User: The target is a DUF5340 domain-containing protein from Cyanophyceae: MKPIPLPSHVHYELLLQLLERKTLAAVEQQPALKEQVQQMIISLRKAFAQQKQLEDICKQTQVSFECRWSLNSVAAPFDESPNIPSQTPSNVNHT

The starting antibody Fv, numbered sequentially along each chain, is: VH: QVQLVQSGAEVKKPGASVKVSCKASGYTFTSYYMHWVRQAPGQGLEWIGKIDPENGQTHFNQKFEDRATLTVDRSTSTVYMELSSLRSEDTAVYYCAKEYSFVLAYWGQGTTVTVSS VL: DIQMTQSPSSLSASVGDRVTITCRTSGNIDDFAAWYQQKPGKAPKLLIYNNFILQDAVPSRFSGSGSGTDYTLTISSLQPEDFATYYCQHDDLYSYTFGGGTKVEIK

Modelled complex:
């Protein structure tokens, strides 16, 4: 069975850090916006917890999964992709 | 690997101030809040506050807001906690802790501050 | 601020026992409970966050459960190295609150 593709844990971390450290500060004086950002943070924390639970179930039932930085499975952190004009930029848009 | 190394034990008299340092390594210092927590002898954990090392923004437990100051030195990856107008009940072990995912994932070794007349 | 009431304040148990520690909150914390272990003379160590996510290198005998205002830390088979004080903790995105602690003593 092919490994189940899942988001990288780093994607959750980067979104949560941006929201907590920058977005909340920017909306501190705007209660309605602040409430919406707080709900975004709550939703993301719950989604990450759900993914960890899915990973635990996979481990217990011997179902393989892989955490992917991007939509493809080429995962080398400093992989230098060819500069092909019809492709996405060769920089790490997978963060 | 994440390391938080704190300054050594302090003995102070009532009314004085104390400044405790916490040097961080093994991660991007400016990317995570640094917290301070204390524990009086035989007591539980008490949160003091946190600082964003990138811009110096702080949040405090209201109990300490008037007496605690948090600062950073980005060039040395060091956070400082200063507590003024010390009282005997400020005798405690003071910990720095690095935030991860809204929890205190990595802790320093602790700094004992003793306030006695 | 949300208050956290931890119980029991202390307990004694034998190696191999199932140990349960509870933390009751004064308001809904959306499953954002964390649990810490502290051994004498040492800094606290994070065990569990977001109610049930185990921190790296934490043994699987530790688990979290609960929801709303009632949260539980369970040690499924107590080991000699689990003698320690355990703390629950909650955040409101800005400030942090700890429970009063539960001392676990090994018989």
């Amino acid at each position: 069975m092919k490994p189940i593709p899942l988001p990288s844990h780093v994607h959750y971390e980067l979104l949560l850090q941006l929201l907590e450290r920058k977005t909340l500060a920017a909306v501190e004086q705007q209660p309605a916006l602040k409430e919406q950002v707080q709900q975004m943070i709550i939703s993301l924390r719950k989604a990450f917890a759900q993914q960890k639970q899915l990973e635990d179930i996979c481990k217990q039932t011997q179902v393989s999964f892989e955490c992917r930085w991007s939509l493809n499975s080429v995962a080398a952190p400093f992989d230098e992709s060819p500069n092909i004009p019809s492709q996405t930029p060769s920089n790490v848009n997978h963060t | 690997q994440v390391q938080l190394v704190q300054s050594g034990a302090e003995v102070k008299k009532p009314g004085a101030s104390v400044k405790v340092s916490c040097k961080a390594s093994g991660y991007t210092f400016t990317s995570y809040y640094m917290h301070w927590v204390r524990q009086a002898p035989g007591q539980g954990l008490e949160w003091i506050g946190k600082i964003d090392p990138e811009n110096g923004q702080t949040h405090f437990n209201q109990k300490f807001e008037d007496r605690a100051t948090l600062t950073v030195d980005r060039s040395t990856s060091t956070v400082y906690m200063e507590l003024s107008s010390l009282r005997s009940e400020d005798t405690a072990v003071y910990y720095c802790a690095k935030e991860y995912s809204f929890v205190l994932a990595y802790w320093g070794q602790g700094t004992t501050v003793t306030v006695s007349s | 601020d949300i208050q956290m009431t931890q119980s029991p304040s202390s307990l004694s148990a034998s190696v191999g026992d199932r140990v349960t520690i509870t933390c009751r909150t004064s308001g809904n914390i959306d499953d954002f409970a964390a649990w810490y272990q502290q051994k004498p003379g040492k800094a606290p160590k994070l065990l569990i966050y977001n109610n049930f996510i185990l921190q790296d290198a934490v043994p699987s005998r530790f688990s979290g459960s609960g929801s709303g205002t009632d949260y539980t830390l369970t040690i499924s088979s107590l080991q000699p190295e689990d003698f320690a004080t355990y703390y629950c903790q909650h955040d409101d995105l800005y400030s942090y609150t700890f429970g009063g602690g539960t001392k676990v003593e090994i018989k």

Reply: All structures and outcomes here are computed predictions of the interface, not measurements.

User: What happens with heavy Y32->E, light Y49->F and light N50->F?

Reply: The mutant ranks far worse than the starting baseline, with no reliable pose. Heavy Y32 in CDR-H1 lies against target E13 and Q17, so glutamate may trade ring packing for repulsion. Both light residues only graze the target originally, but their effects can't be separated out.

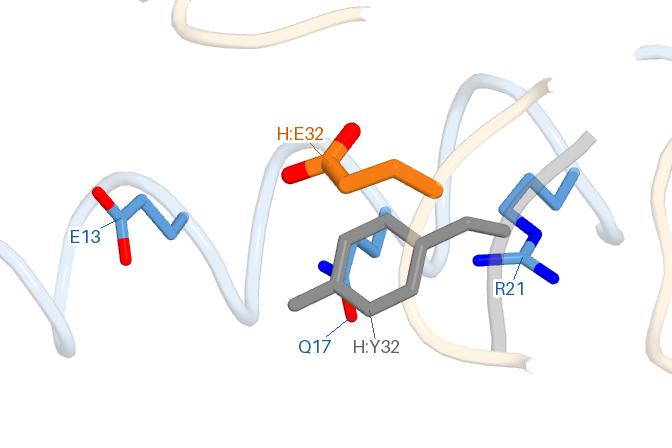
Heavy Y32->E near target E13, Q17 and R21, with the old side chain gray, the new one orange and target residues blue. The close-ups each come from a single predicted structure, whose polar contacts are dashed; the description keeps to bonds found in a majority of the models.

User: And heavy Y32->S, heavy S101->E and light F32->Y?

Reply: This is a large predicted loss, again without a dependable pose. Heavy Y32 loses its ring in both mutants, suggesting it matters. However, charging heavy 101 near target R45, or adding a hydroxyl where light F32 meets target I42, R45 and K46, could also contribute.

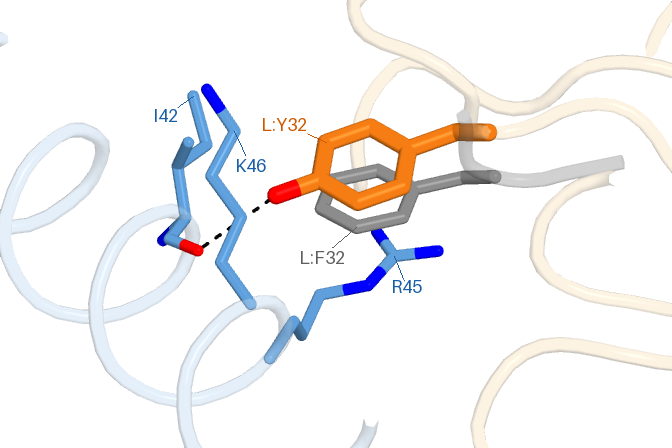
Light F32->Y beside target I42, R45 and K46.

User: What about heavy E99->M, heavy Y100->D and light L93->G?

Reply: Computed binding goes down. In CDR-H3, methionine removes a like-charge pairing with target E20, but aspartate creates one with target E13, where tyrosine packed. Glycine gives up the CDR-L3 leucine's packing on target Q38 and I41. Heavy K50 also loses its salt bridge to target E20.

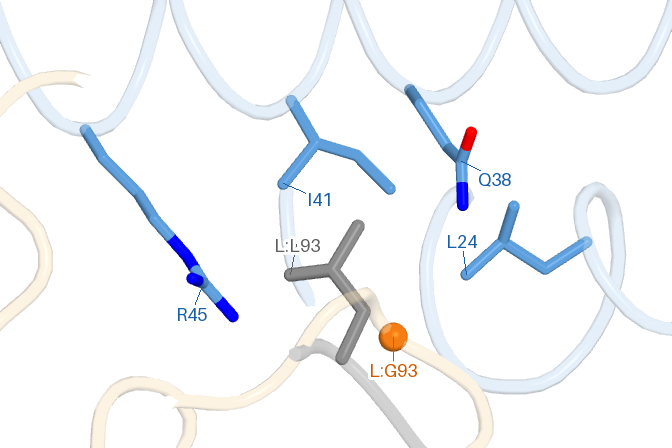
Light L93->G with target L24, Q38, I41 and R45.

User: How do light D30->H, F32->L and N50->F fare?

Reply: Predicted binding is reduced. Light F50 settles against target R45, F48 and A49, but both CDR-L1 replacements lose contact with target K46. The pose shifts, and heavy Y33 and K50 let go of target E20, which may outweigh the added packing.

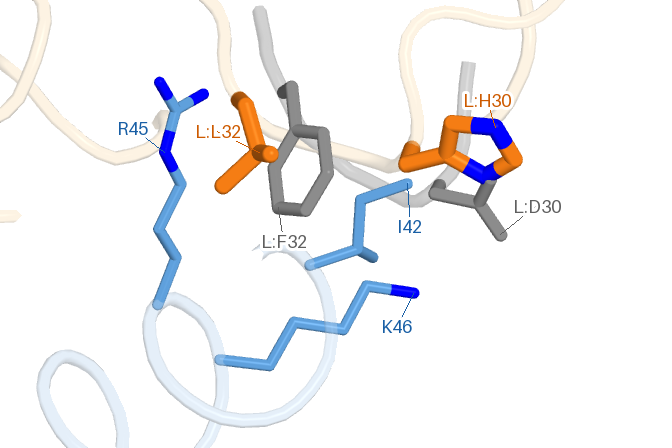
Light F32->L and D30->H beside target I42, R45 and K46.

User: Next, heavy E99->V, light F32->M and light Y94->F?

Reply: The mutant ranks worse. Valine makes no stable target contact, and light M32 keeps only target R45 of the ring's former partners. Light F94 covers target L24 and K34 as tyrosine does, while heavy Y100 comes off target E13. Lost packing is a plausible cause.

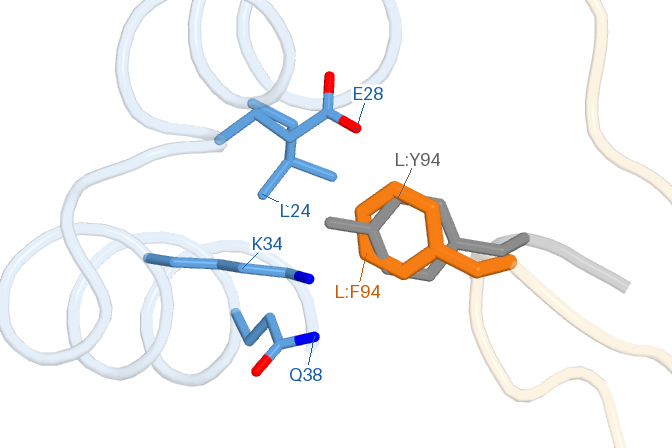
Light Y94->F among target L24, E28, K34 and Q38.

User: What do heavy Y33->D, heavy Q57->I and light D30->N do?

Reply: They bring a predicted loss. Heavy Y33 rests on target E20 and R21; aspartate pairs with the arginine but puts negative charge beside the glutamate. Heavy I57 loses a faint contact with target A25, light N30 gives up the salt bridge to target K46, and heavy F102 leaves target L16.

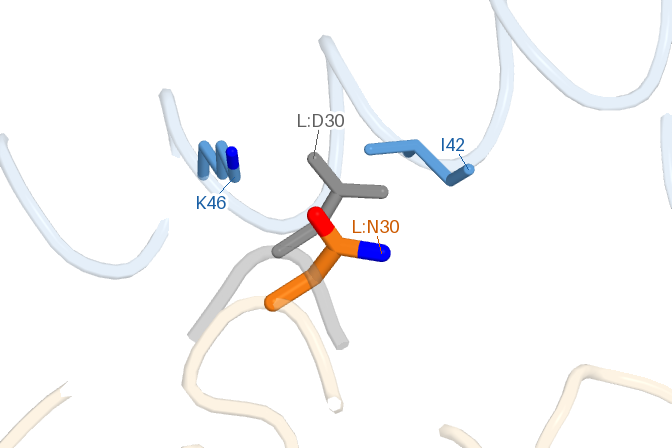
Light D30->N near target I42 and K46.

User: And light D30->Q alone?

Reply: Predicted binding is essentially unchanged. Glutamine still packs on target I42 but loses the salt bridge to target K46, so that charge pair appears dispensable.

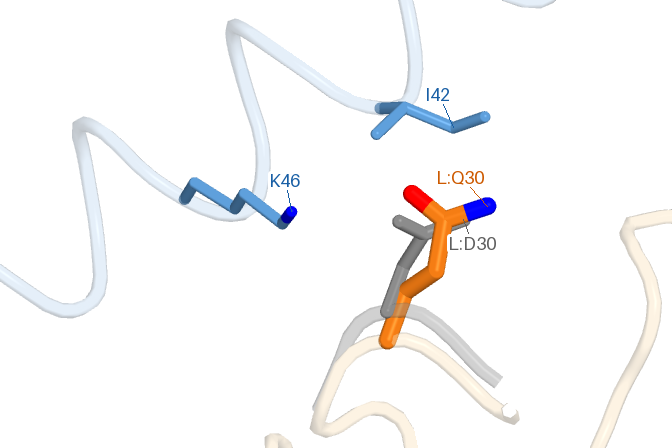
Light D30->Q near target I42 and K46.

User: What about heavy S31->E?

Reply: It ranks about level, so the starting design remains the baseline. Heavy 31 hydrogen-bonds to target R21 through the backbone before and after, which probably explains why the side chain matters little.

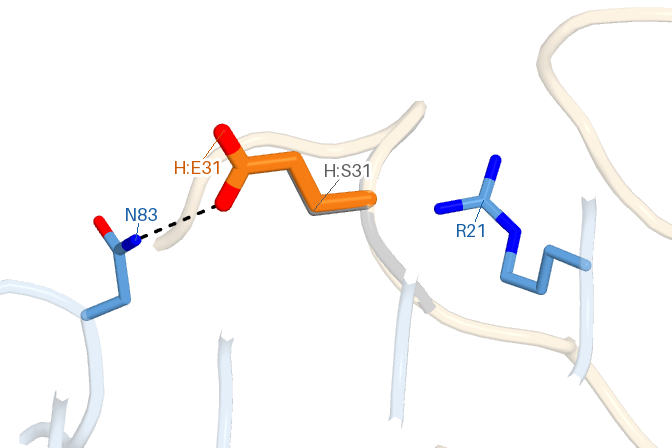
Heavy S31->E with target R21 and N83, the old binder overlaid on the new pose.

User: How about heavy T30->D, heavy D52->A and light D91->W?

Reply: Computed binding goes down sharply, and no trustworthy pose emerges. The mutations remove the aspartates that pair with target arginines, heavy D52 with R21 and light D91 with R45. Heavy T30 also holds target R21, through the backbone. Losing both charge pairs, or fitting the bulky tryptophan, could be responsible.

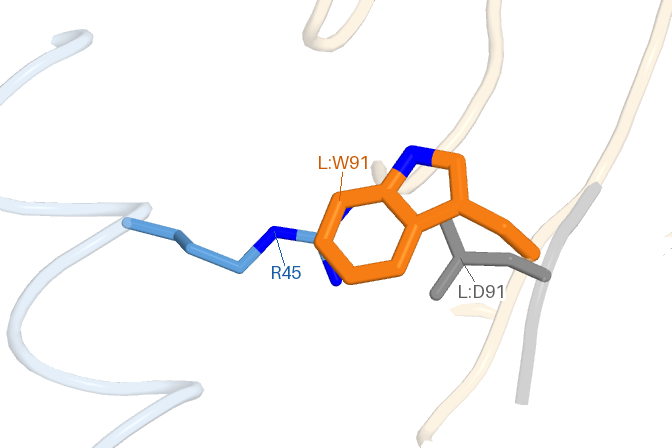
Light D91->W beside target R45, the mutant overlaid on the baseline pose.

User: And heavy Y33->R, heavy D52->Q and light Y49->W?

Reply: There is no clear predicted change, so the baseline stays. In a shifted pose, heavy R33 takes over the salt bridge to target E20 from heavy K50. Heavy Q52 packs on target R21 without the charge pairing, and the framework tryptophan lies against target F48 and K52. These additions seem to offset the losses, which include heavy E54's link to target K22.

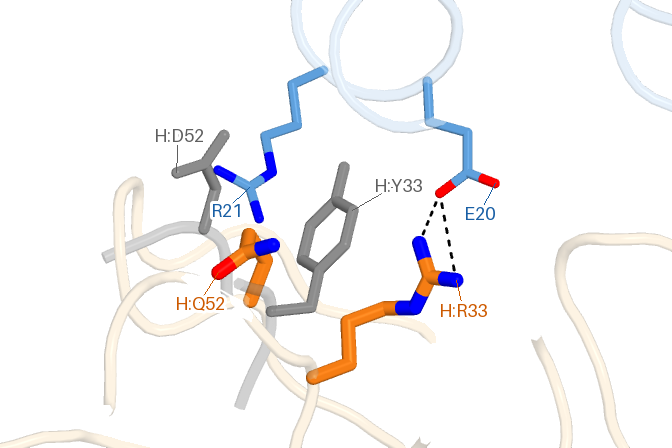
Heavy Y33->R and D52->Q facing target E20 and R21.

User: What happens with heavy E99->S, light D30->N and light Y49->W?

Reply: Predicted binding is reduced. Tryptophan again reaches target F48 and K52, asparagine keeps only target I42, and serine has no lasting contact. Heavy Y33 and K50 lose target E20, this time with no replacement, and heavy F102 slips off target L16. Those indirect losses may explain the drop.

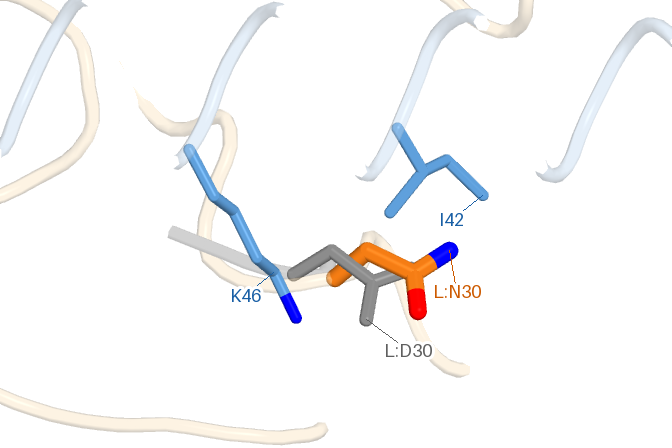
Light D30->N with target I42 and K46.

User: What about light L93->M?

Reply: That is a predicted gain, and it becomes the baseline. Methionine keeps leucine's contacts with target Q38 and I41 and also reaches I42. Its longer, flexible side chain probably fits this largely nonpolar helix surface better. The gain comes even though light D30 loses its contacts, including the salt bridge to target K46.

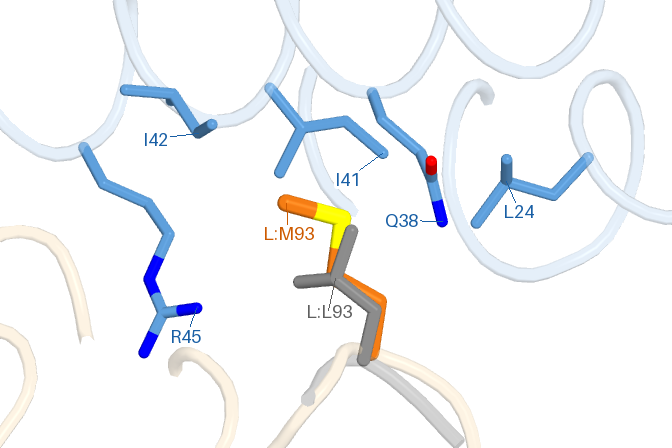
Light L93->M among target L24, Q38, I41, I42 and R45.

User: On that baseline, what about heavy Q57->R, E99->N and S101->F?

Reply: Computed binding goes up, and all three mutations carry forward. Where serine only brushed target R45, heavy F101 packs on target Y12, E13, L16 and F48, a patch well suited to an aromatic ring. In CDR-H2, arginine turns a marginal contact into packing on target A25 and a salt bridge with target E28. Asparagine removes the like charge near target E20. No single mutation can take the credit.

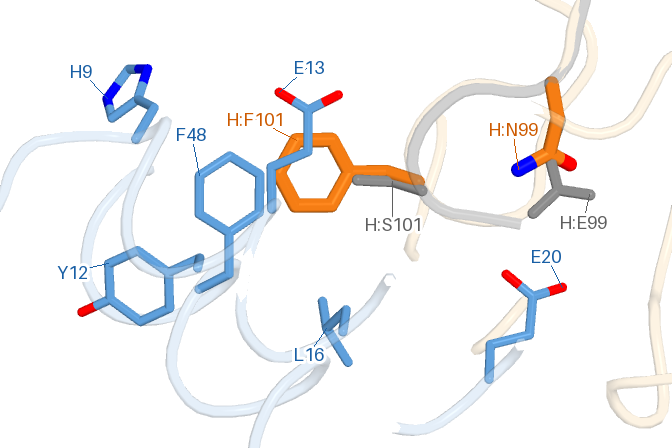
Heavy S101->F and E99->N with target H9, Y12, E13, L16, E20 and F48.

User: And heavy N55->S, heavy N99->E and light F32->L?

Reply: The mutant ranks better and becomes the baseline. The mutated residues' contacts don't explain why: heavy 55 has no stable partner either way, glutamate restores the like charge near target E20, and leucine retains only target R45. Elsewhere, light D92 gains a backbone hydrogen bond to target Q38 and light Y94 packs on target E28, which may help. Light L32 also appears in an earlier losing mutant, so context may matter.

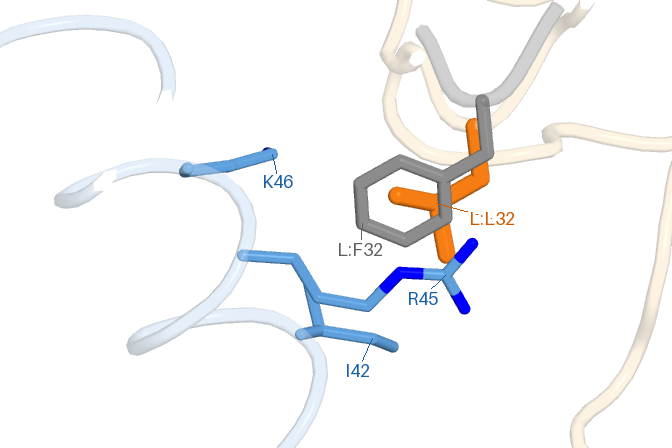
Light F32->L beside target I42, R45 and K46.

User: How do heavy T30->K, heavy S31->D and light D91->Q fare?

Reply: Computed binding goes down. Both heavy positions keep their backbone bonds to target R21, and D31 adds one to target Q17. Light Q91 trades the salt bridge with target R45 for a backbone hydrogen bond, while light D92 loses target Q38 and light Y94 loses packing on target L24 and E28. This loosening of CDR-L3 is the likeliest cause.

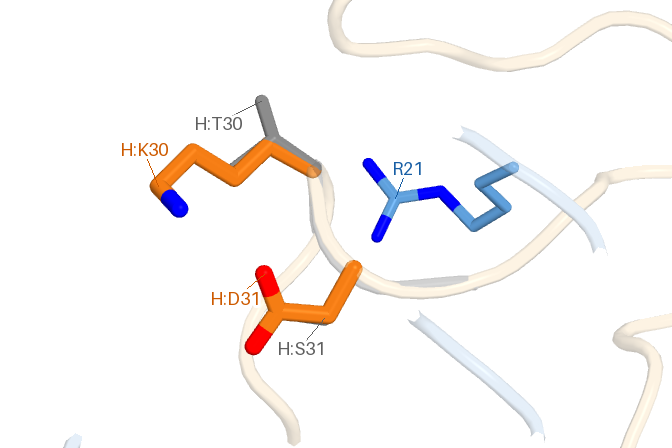
Heavy S31->D and T30->K near target R21, the old binder overlaid on the new pose.

User: What about light N50->Y, M93->I and Y94->D?

Reply: Predicted binding is about the same, and the baseline stands. Asparagine bonds to the backbone of target R45, whereas tyrosine both bonds to that residue and packs on target R45, F48 and A49. Isoleucine loses target I42, and aspartate gives up the ring's hold on target L24, E28 and K34. The CDR-L2 gains plausibly balance the CDR-L3 losses.

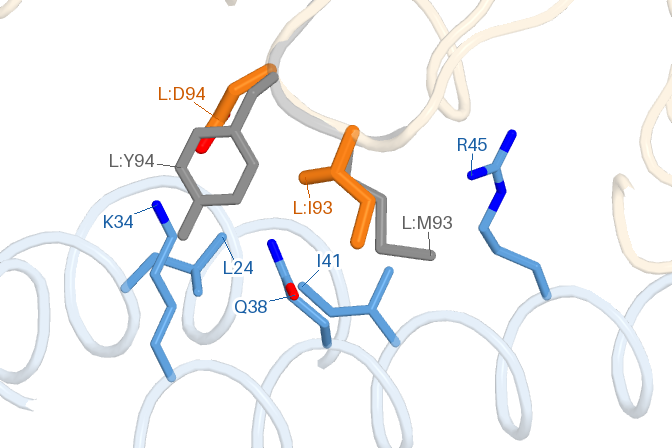
Light M93->I and Y94->D with target L24, K34, Q38, I41 and R45, the old binder overlaid on the new pose.

User: Which design is best overall?

Reply: The current baseline, with heavy N55->S, Q57->R and S101->F plus light F32->L and L93->M. It ranks far better than the start and has a confidently predicted interface: VH: QVQLVQSGAEVKKPGASVKVSCKASGYTFTSYYMHWVRQAPGQGLEWIGKIDPESGRTHFNQKFEDRATLTVDRSTSTVYMELSSLRSEDTAVYYCAKEYFFVLAYWGQGTTVTVSS VL: DIQMTQSPSSLSASVGDRVTITCRTSGNIDDLAAWYQQKPGKAPKLLIYNNFILQDAVPSRFSGSGSGTDYTLTISSLQPEDFATYYCQHDDMYSYTFGGGTKVEIK

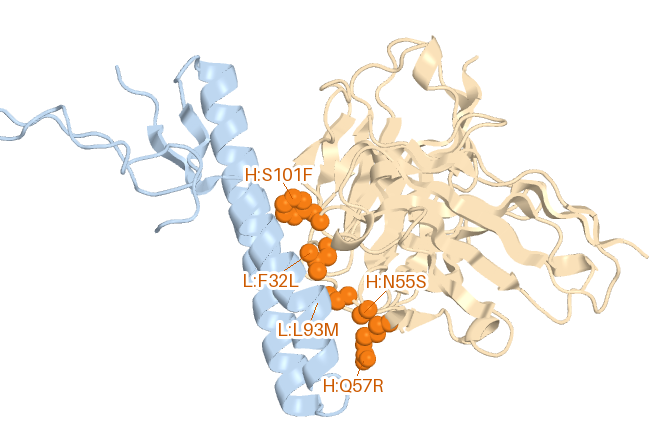
The final complex, with the target pale blue, the binder pale orange and side chains that differ from the start as orange spheres.

User: What does this target want from a binder?

Reply: The predictions favor nonpolar packing on its helices, flanked by complementary charges. Aromatic heavy F101 and F102 together cover target Y12, L16, I41 and F48, and heavy Y32 rests on target E13 and Q17. Light Y94 covers target L24 and K34, and light I53 meets target F48 and A49. The clearest single preference is flexible methionine at light 93, reaching target I41 and I42.

Among charges, they favor acidic heavy D52 and E54 by target R21 and K22, and acidic light D91 by target R45. Target E20 suits a basic partner such as heavy K50, as does target E28 with heavy R57. The salt bridge to target K46 appears optional.

The predictions disfavor swapping heavy Y32, Y33 or Y100 for acids beside target E13 and E20, stripping the side chain from light 93, and replacing light D91, though all this evidence comes from combined mutations. Not every like charge needs removing: heavy E99 sits beside target E20 in the best-ranked design.